An exposed patch that mixes greasy and charged groups sets a binder a double problem: it has to cover the hydrocarbon without leaving polar atoms buried and unpaired. The target here, a DUF6471 domain-containing protein from Gammaproteobacteria, presents such a patch across helices and adjoining loops, and the binder is a nanobody. None of these designs has been made or assayed, so structures and outcomes alike are computed.

Target sequence: MKFFDSPTMRETIHRLLRSQMALKGVDYNSLSQRLAMLGVAQTATNLRSKVNHGTLGAQLFIYIQFALGIDDLELDGIKAIYQDVENDLKLQAADDISRSAATVEEQLLTTNPPQNS

Starting nanobody: DVQLVESGGGLVQAGGSLRVSCAASGRGVSRLNMGWFRQAPGKEREFVAAIKWRGDSTYYADSVKGRFTISRDSAKNTVYLQMNSLKPEDTAVYYCAAQDPRKLLDYLGTPLKIYWGQGTQVTVSS

This is the structural model for those sequences.
């Protein structure tokens, strides 16, 4: 059985954790050190990769909340990030369509008598 | 308000042994997780070993497993790192580290930051 994988949720997790790290002023080296003291062995490089890709497991996610001192994990905030990610993906798709339409228009303009200036 | 003072560093030949100590003082030090990190010149500080405040759990970096032993004297609030079979690549400044795990139970949301000692130099000659 294949585990569920959502690009929207992966990006949501990425944005959530990056914003928490920024709020607390904690970089990946410091985060790695804090986790190691809890017995959670994660190099700074591995943490960066897992956070950037949104691929960390639930246990590591919770330990990161502990290490950062996050006392209030509110679903409303997570839902807001999720919605922002969805909106960004929709704008990206719309922009891709507009670029394709502009490319077709450009091609039509260039098939009339060409202007080599 | 936690203060950590390392001692016991020095020069030792490869294959030798050395014990470094870290005494903790201040409020609540009997309930600190304690450990050791090290930093060689031009390298990032890396985890070496940790012991939880109850003394029932120890953790080691793969590079030191079987050679280093962390232990704790709870009455003295002192942690020790016994380093055996030392190699030139173990040469580094060794930093004592402490972390208050009670912050996990603190409804104020205080981060689990690390308190650092000033470090003690360990040099392993070939």
């Amino acid at each position: 059985m294949k585990f569920f994988d959502s690009p929207t949720m992966r990006e949501t997790i990425h944005r959530l954790l990056r914003s928490q790290m920024a709020l607390k002023g904690v970089d990946y080296n410091s985060l790695s050190q804090r986790l190691a003291m809890l017995g959670v062995a994660q190099t700074a490089t591995n943490l960066r990769s897992k956070v950037n890709h949104g691929t960390l497991g639930a246990q590591l996610f919770i330990y990161i909340q502990f290490a950062l001192g996050i006392d209030d994990l509110e679903l409303d905030g997570i839902k807001a990030i999720y919605q922002d990610v969805e909106n960004d993906l929709k704008l990206q798709a719309a922009d891709d369509i507009s670029r394709s339409a502009a490319t077709v228009e450009e091609q039509l303009l260039t098939t009339n008598p060409p202007q080599n200036s | 308000d936690v203060q950590l003072v390392e001692s016991g560093g020095g020069l030792v030949q490869a294959g030798g042994s050395l014990r470094v100590s870290c005494a903790a003082s201040g409020r609540g030090v009997s309930r600190l997780n304690m450990g050791w990190f090290r930093q060689a010149p031009g390298k990032e500080r890396e985890f070496v070993a940790a012991i939880k405040w109850r003394g029932d759990s120890t953790y080691y970096a793969d590079s030191v497993k079987g050679r280093f032993t962390i232990s704790r004297d709870s009455a003295k609030n002192t942690v020790y790192l016994q380093m055996n079979s030392l190699k030139p690549e173990d040469t580094a400044v060794y930093y004592c580290a402490a972390q208050d795990p009670r912050k996990l139970l603190d409804y104020l949301g205080t981060p689990l930051k690390i308190y650092w000692g000033q470090g003690t130099q360990v040099t392993v000659s070939s």

Numbering runs sequentially along each chain, not by an antibody scheme, and residues are the binder's unless assigned to the target. At the outset, framework F37, F47 and W116 join CDR3's A97, Q99 and I114 around the target helix spanning Q33 to L38. L104 and L112 reach target F66, while Y59 of CDR2 lies against target G39. This is our first baseline, and each mutant is made from, and compared with, the best design so far.

For the binder carrying G35->N and I114->D, predicted association is disfavored relative to the baseline. I114 rests on target Q33, R34 and M37, and G35 grazes that methionine. The mutant cannot be placed reliably, but crowding a greasy side chain with an amide and a carboxylate plausibly carries a desolvation cost.

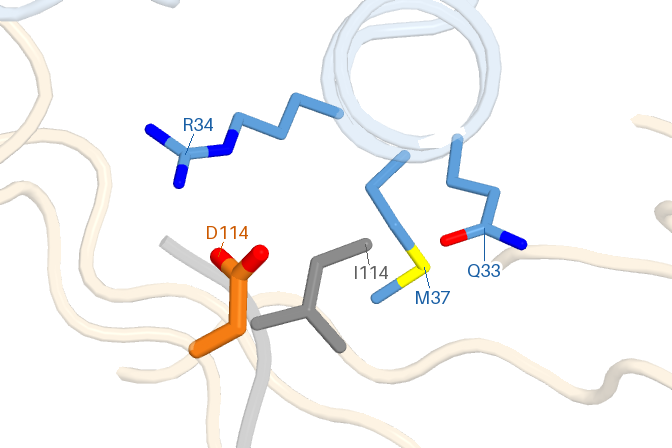
I114->D overlaid on the baseline pose, with the old side chain gray, the new one orange, and target Q33, R34 and M37 blue. Here and below, any dashes link polar atoms that lie close in one sampled model; a bond that most other predictions lack is treated as absent in the text.

Making G109->F, L112->I and K113->R in CDR3 produces looser predicted binding than the baseline. G109 and K113 make only glancing contact, whereas L112 nestles against target L38, F66 and A67 and forms a backbone-to-backbone hydrogen bond with that alanine. A beta-branched isoleucine could disturb this fit, though with three swaps and no dependable pose the cause stays open.

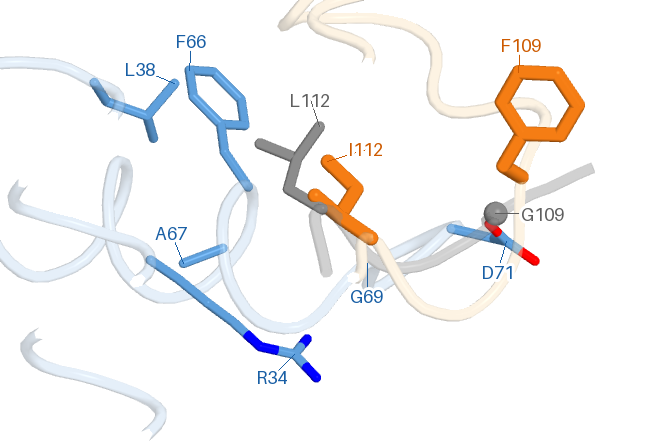
L112->I and G109->F with target R34, L38, F66, A67, G69 and D71.

The computed effect of Y59->K with L108->Y on binding is negative. Y59 covers target G39, and L108 only brushes target D71. Glycine leaves its backbone open to a flat ring, which lysine may replace poorly, although the mutant's placement is uncertain.

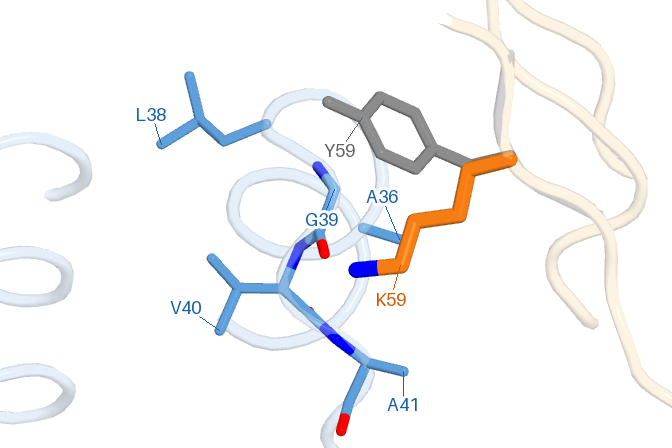
Y59->K overlaid on the baseline pose, near target A36, L38 and G39.

With G35->Q and L104->R, modelled association is less favorable than the baseline's. L104 makes a hydrophobic contact with target F66, and G35 lies at the edge of target M37. No trustworthy pose emerges, but both swaps would bring long polar side chains toward nonpolar partners.

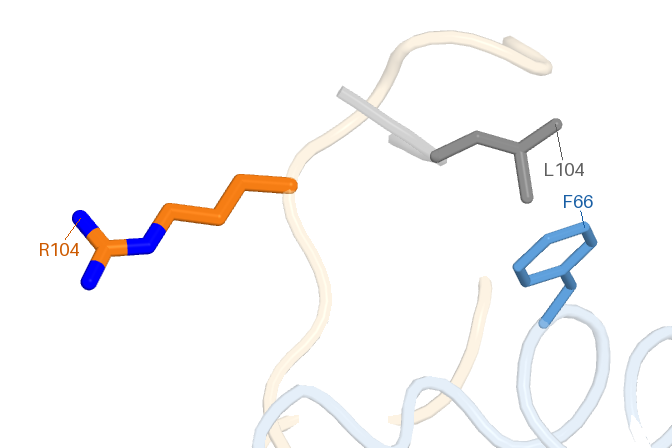
L104->R overlaid on the baseline pose, beside target F66.

P111->R and L112->V together produce weaker predicted binding than the baseline. P111 skims target R34 and A67 through G69, next to the well-seated L112. The new contacts are unresolved; losing proline may slacken the loop, and valine may fall short of the surface that leucine reaches.

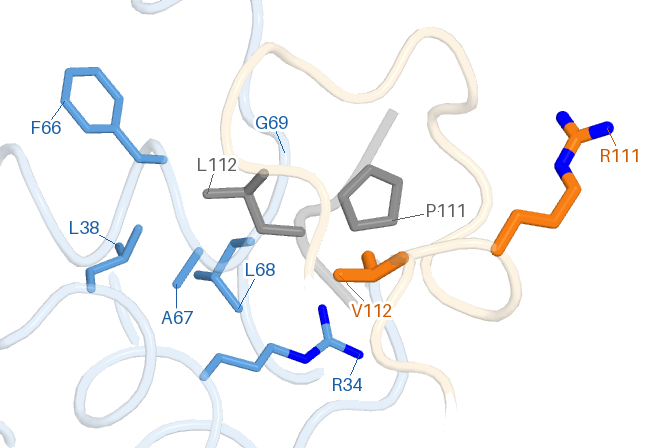
L112->V and P111->R overlaid on the baseline pose, with target R34, L38 and F66 through G69.

The predicted effect of Q99->V with K113->E is strongly positive, and this mutant becomes the baseline. Q99 hydrogen-bonds to the backbone of target R34 and touches target M37 and L38; valine keeps only the methionine. K113 grazes target R34, while glutamate has no lasting partner.

Elsewhere, N33 gains a hydrogen bond to the backbone of target M37, L104 picks up target L38, and P111 meets target V26, while L112 leaves target F66 and I114 leaves target M37. A compact valine may let the interface resettle, and removing lysine may ease repulsion from target R34, but the two contributions cannot be separated.

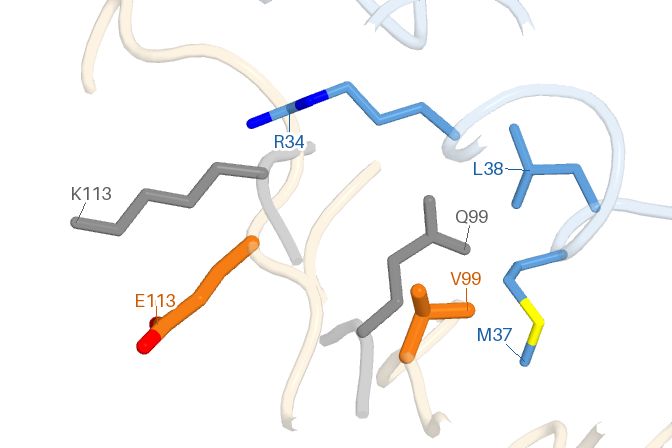
Q99->V and K113->E with target R34, M37 and L38.

For the binder carrying K52->L, W53->Y and R54->S in CDR2, predicted association is favored over the baseline, so all three carry forward. Where lysine hardly reaches target L38, leucine settles on target G39. Positions 53 and 54 have no persistent contact before or after. The new nonpolar contact is a plausible explanation, though shedding positive charge could also matter.

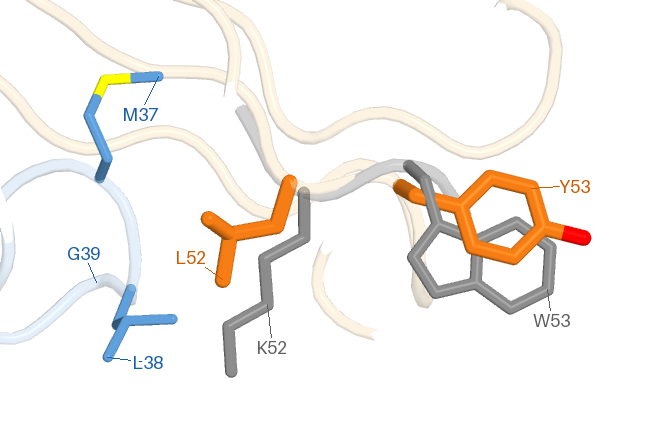
K52->L and W53->Y with target M37, L38 and G39.

Against this baseline, L52->H with Y107->F produces looser computed binding. Histidine loses leucine's contact with target G39, whereas phenylalanine still lies against target D71, as tyrosine does. That points toward position 52, where a polar ring may fit poorly, without excluding a role for the missing hydroxyl.

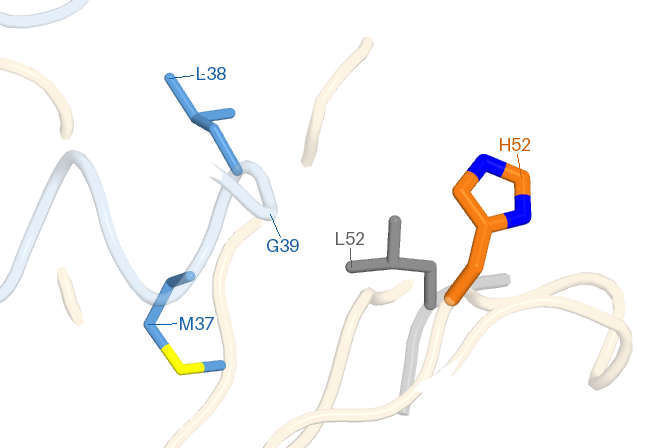
L52->H with target M37, L38 and G39.

The modelled effect of A97->L, L108->V and G109->Y is strongly negative. In the current baseline, A97 sits against target M37, L108 is peripheral, and the G109 backbone hydrogen-bonds to target K24 and D71. The mutant has no reliable pose, but leucine could crowd the methionine, and tyrosine could distort a turn that relies on glycine.

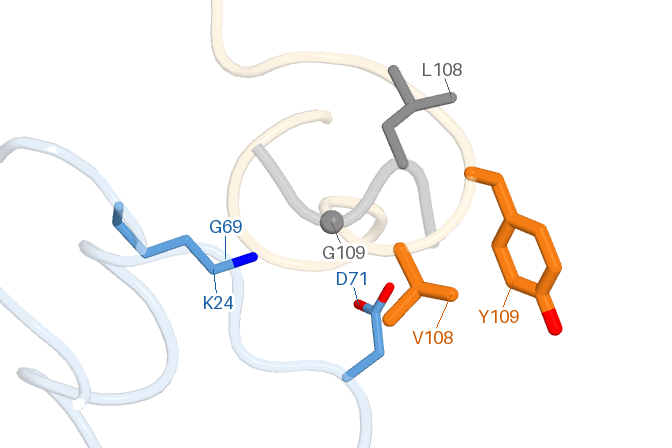
G109->Y and L108->V overlaid on the baseline pose, with target K24, G69 and D71.

With G35->F, A98->S and L108->T, association is predicted to be heavily disfavored relative to the baseline. G35 and A98 only skirt target M37, as L108 does target D71, so there is little direct contact to lose. Perhaps a phenyl ring finds no room at 35, although no convincing pose is available to show it.

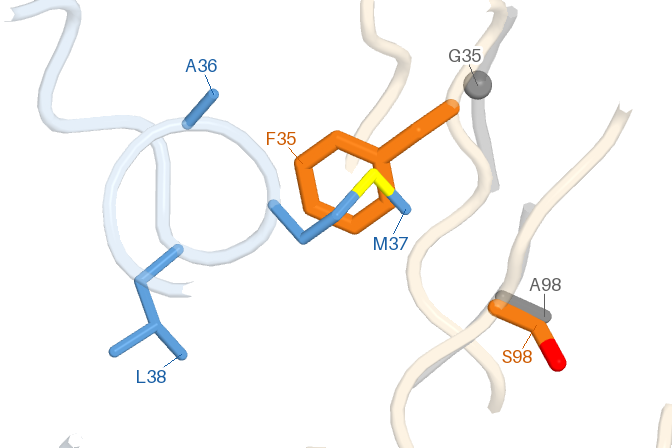
G35->F and A98->S overlaid on the baseline pose, with target A36, M37 and L38.

M34->S with L52->M produces roughly equivalent predicted binding, and the baseline stands. Position 34 stays on the fringe of target M37 either way. M52 keeps leucine's contact with target G39 and adds target L38, suggesting that another aliphatic side chain can serve here, though the pair brings no net gain.

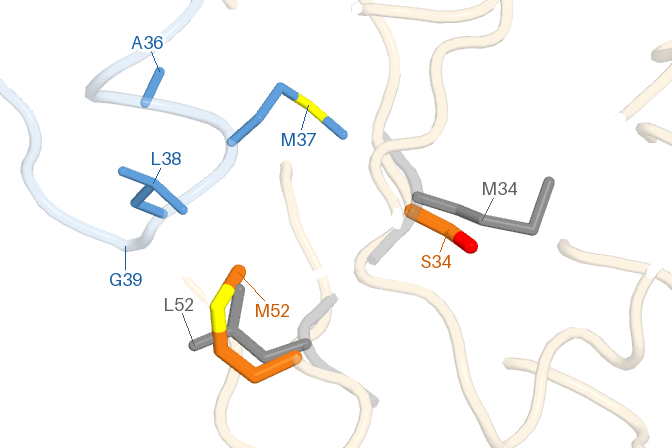
L52->M and M34->S with target A36 through G39.

The computed effect of D106->K, Y107->K and P111->F is sharply negative. Y107's contact with target D71 dwindles, and neither lysine does more than graze that carboxylate, despite the complementary charge. F111 lies on target K24 and L68 instead of proline's partners, target V26 and R34. Next door, L112 loses its packing against target R34 and its backbone hydrogen bonds to target R34 and A67, which suggests that the loop has slipped out of register.

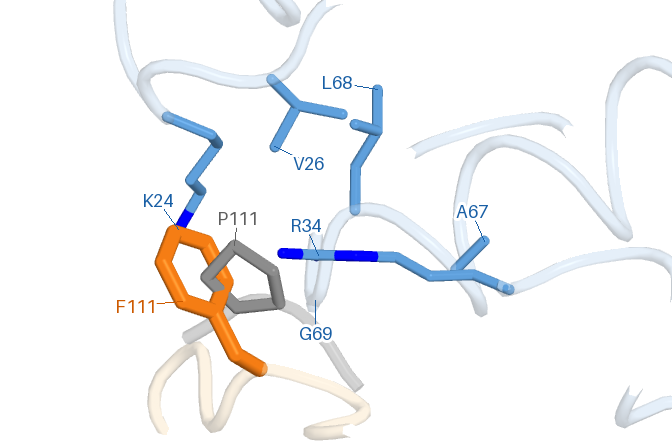
P111->F with target K24, V26, R34 and A67 through G69.

For the binder carrying V99->Y and I114->R, modelled association is far less favorable than the baseline's. V99 abuts target M37, and I114 lies along target Q33 and R34. The mutant's geometry is uncertain, but tyrosine may be too bulky, and arginine would put a like charge beside the target's arginine.

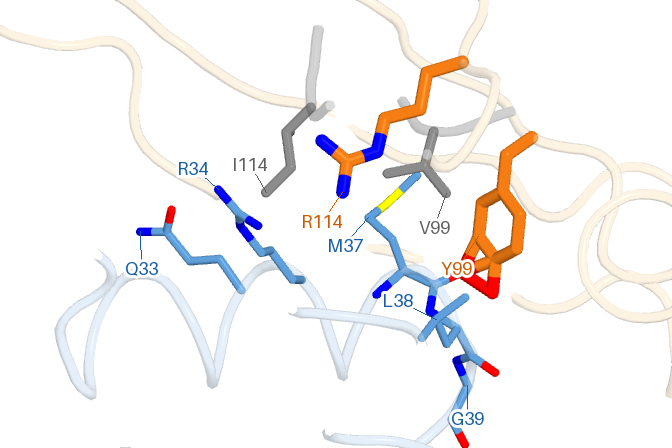
V99->Y and I114->R with target Q33, R34, M37, L38 and G39.

L32->F with L108->S produces tighter predicted binding, and both swaps join the baseline. The contacts do not explain this: position 32 in CDR1 has no stable target partner before or after, and serine, like leucine, only brushes target D71. An indirect effect on loop shape is possible.

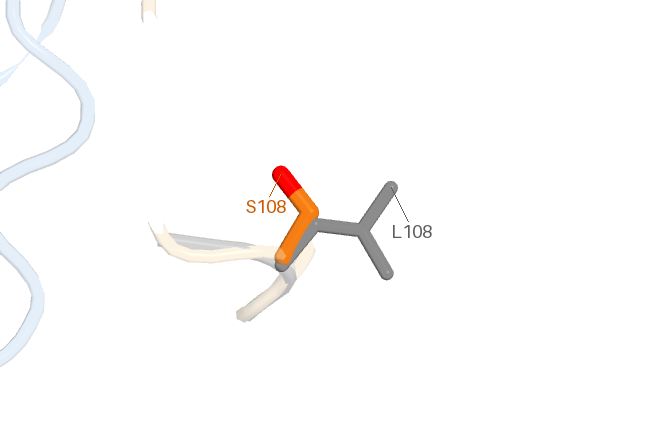
L108->S, with no target residue near enough to be drawn.

The expected effect of A97->L, V99->Y and G109->A on binding is strongly negative. A97 and V99 both touch target M37, so enlarging them together may leave it no room. Alanine might also alter the backbone through which G109 bonds to target K24 and D71. Without a credible pose, neither idea can be checked.

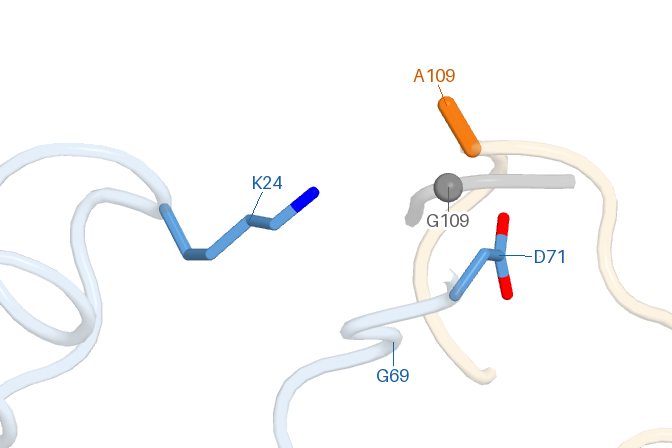
G109->A overlaid on the baseline pose, with target K24, G69 and D71.

With N33->V, Y59->T and G109->T, computed association is greatly disfavored relative to the baseline. Valine lacks the amide that N33 can offer the backbone of target M37, threonine has less surface than Y59 to lay over target G39, and branching at 109 may strain the bonds to target K24 and D71. Any of these could contribute, and the mutant's position is unresolved.

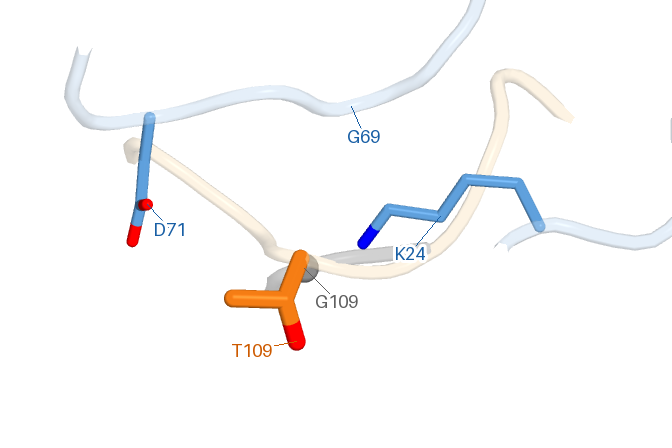
G109->T with target K24, G69 and D71.

Combining L104->T, Y107->N and I114->Y produces much looser predicted binding than the baseline. L104 covers target L38 and F66, Y107 leans on target D71, and I114 fits against target Q33 and R34. No firm pose results; shorter polar residues presumably sacrifice packing, while tyrosine may overfill the space at 114.

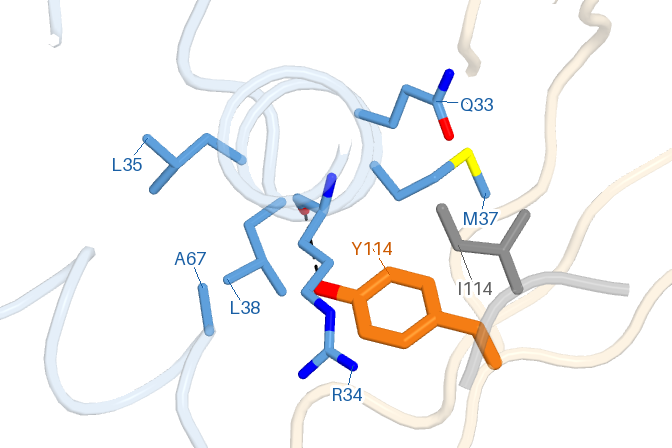
I114->Y with target Q33, R34, M37, L38 and A67.

The best design overall therefore carries L32->F, K52->L, W53->Y, R54->S, Q99->V, L108->S and K113->E. It is predicted to bind far better than the start, with moderate confidence in the modelled interface.

Final nanobody: DVQLVESGGGLVQAGGSLRVSCAASGRGVSRFNMGWFRQAPGKEREFVAAILYSGDSTYYADSVKGRFTISRDSAKNTVYLQMNSLKPEDTAVYYCAAVDPRKLLDYSGTPLEIYWGQGTQVTVSS

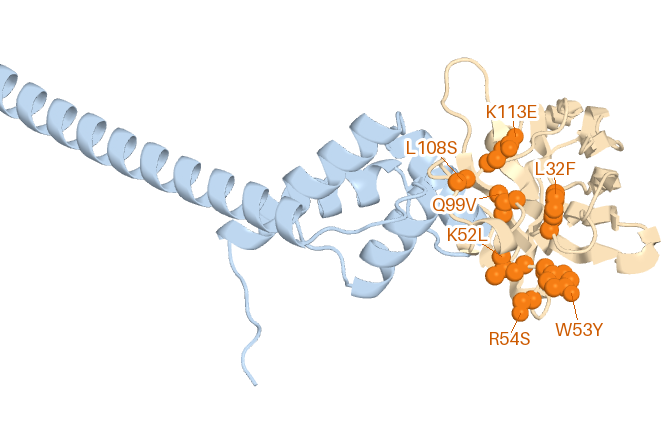
The whole final complex, with the target pale blue, the binder pale orange, and side chains that differ from the start as orange spheres.

What the predictions favor is a close, mostly nonpolar fit around target M37, built from compact A97 and V99 and aromatic F37, with N33 bonding to the target backbone. Around it, they favor leucine or methionine at 52 and tyrosine at 59 over target G39, L104 on target L38 and F66, and I114 along target Q33 and R34. The framework helps too, with F47 on target A36, W116 on target Q33, and E44 hydrogen-bonded to target N29.

CDR3 meets much of the polar rim with its backbone, so the favored loop keeps G109, P111 and L112, along with an aromatic ring at 107. Because every swap comes in company, the cautions are inferences: avoid enlarging 35, 97 or 109, putting a large ring at 99, shortening or beta-branching 112, and placing polar or charged side chains at 104 or 114. Every mutant that introduces a lysine or arginine is predicted to bind worse, even where that residue lies near the target's acidic D71.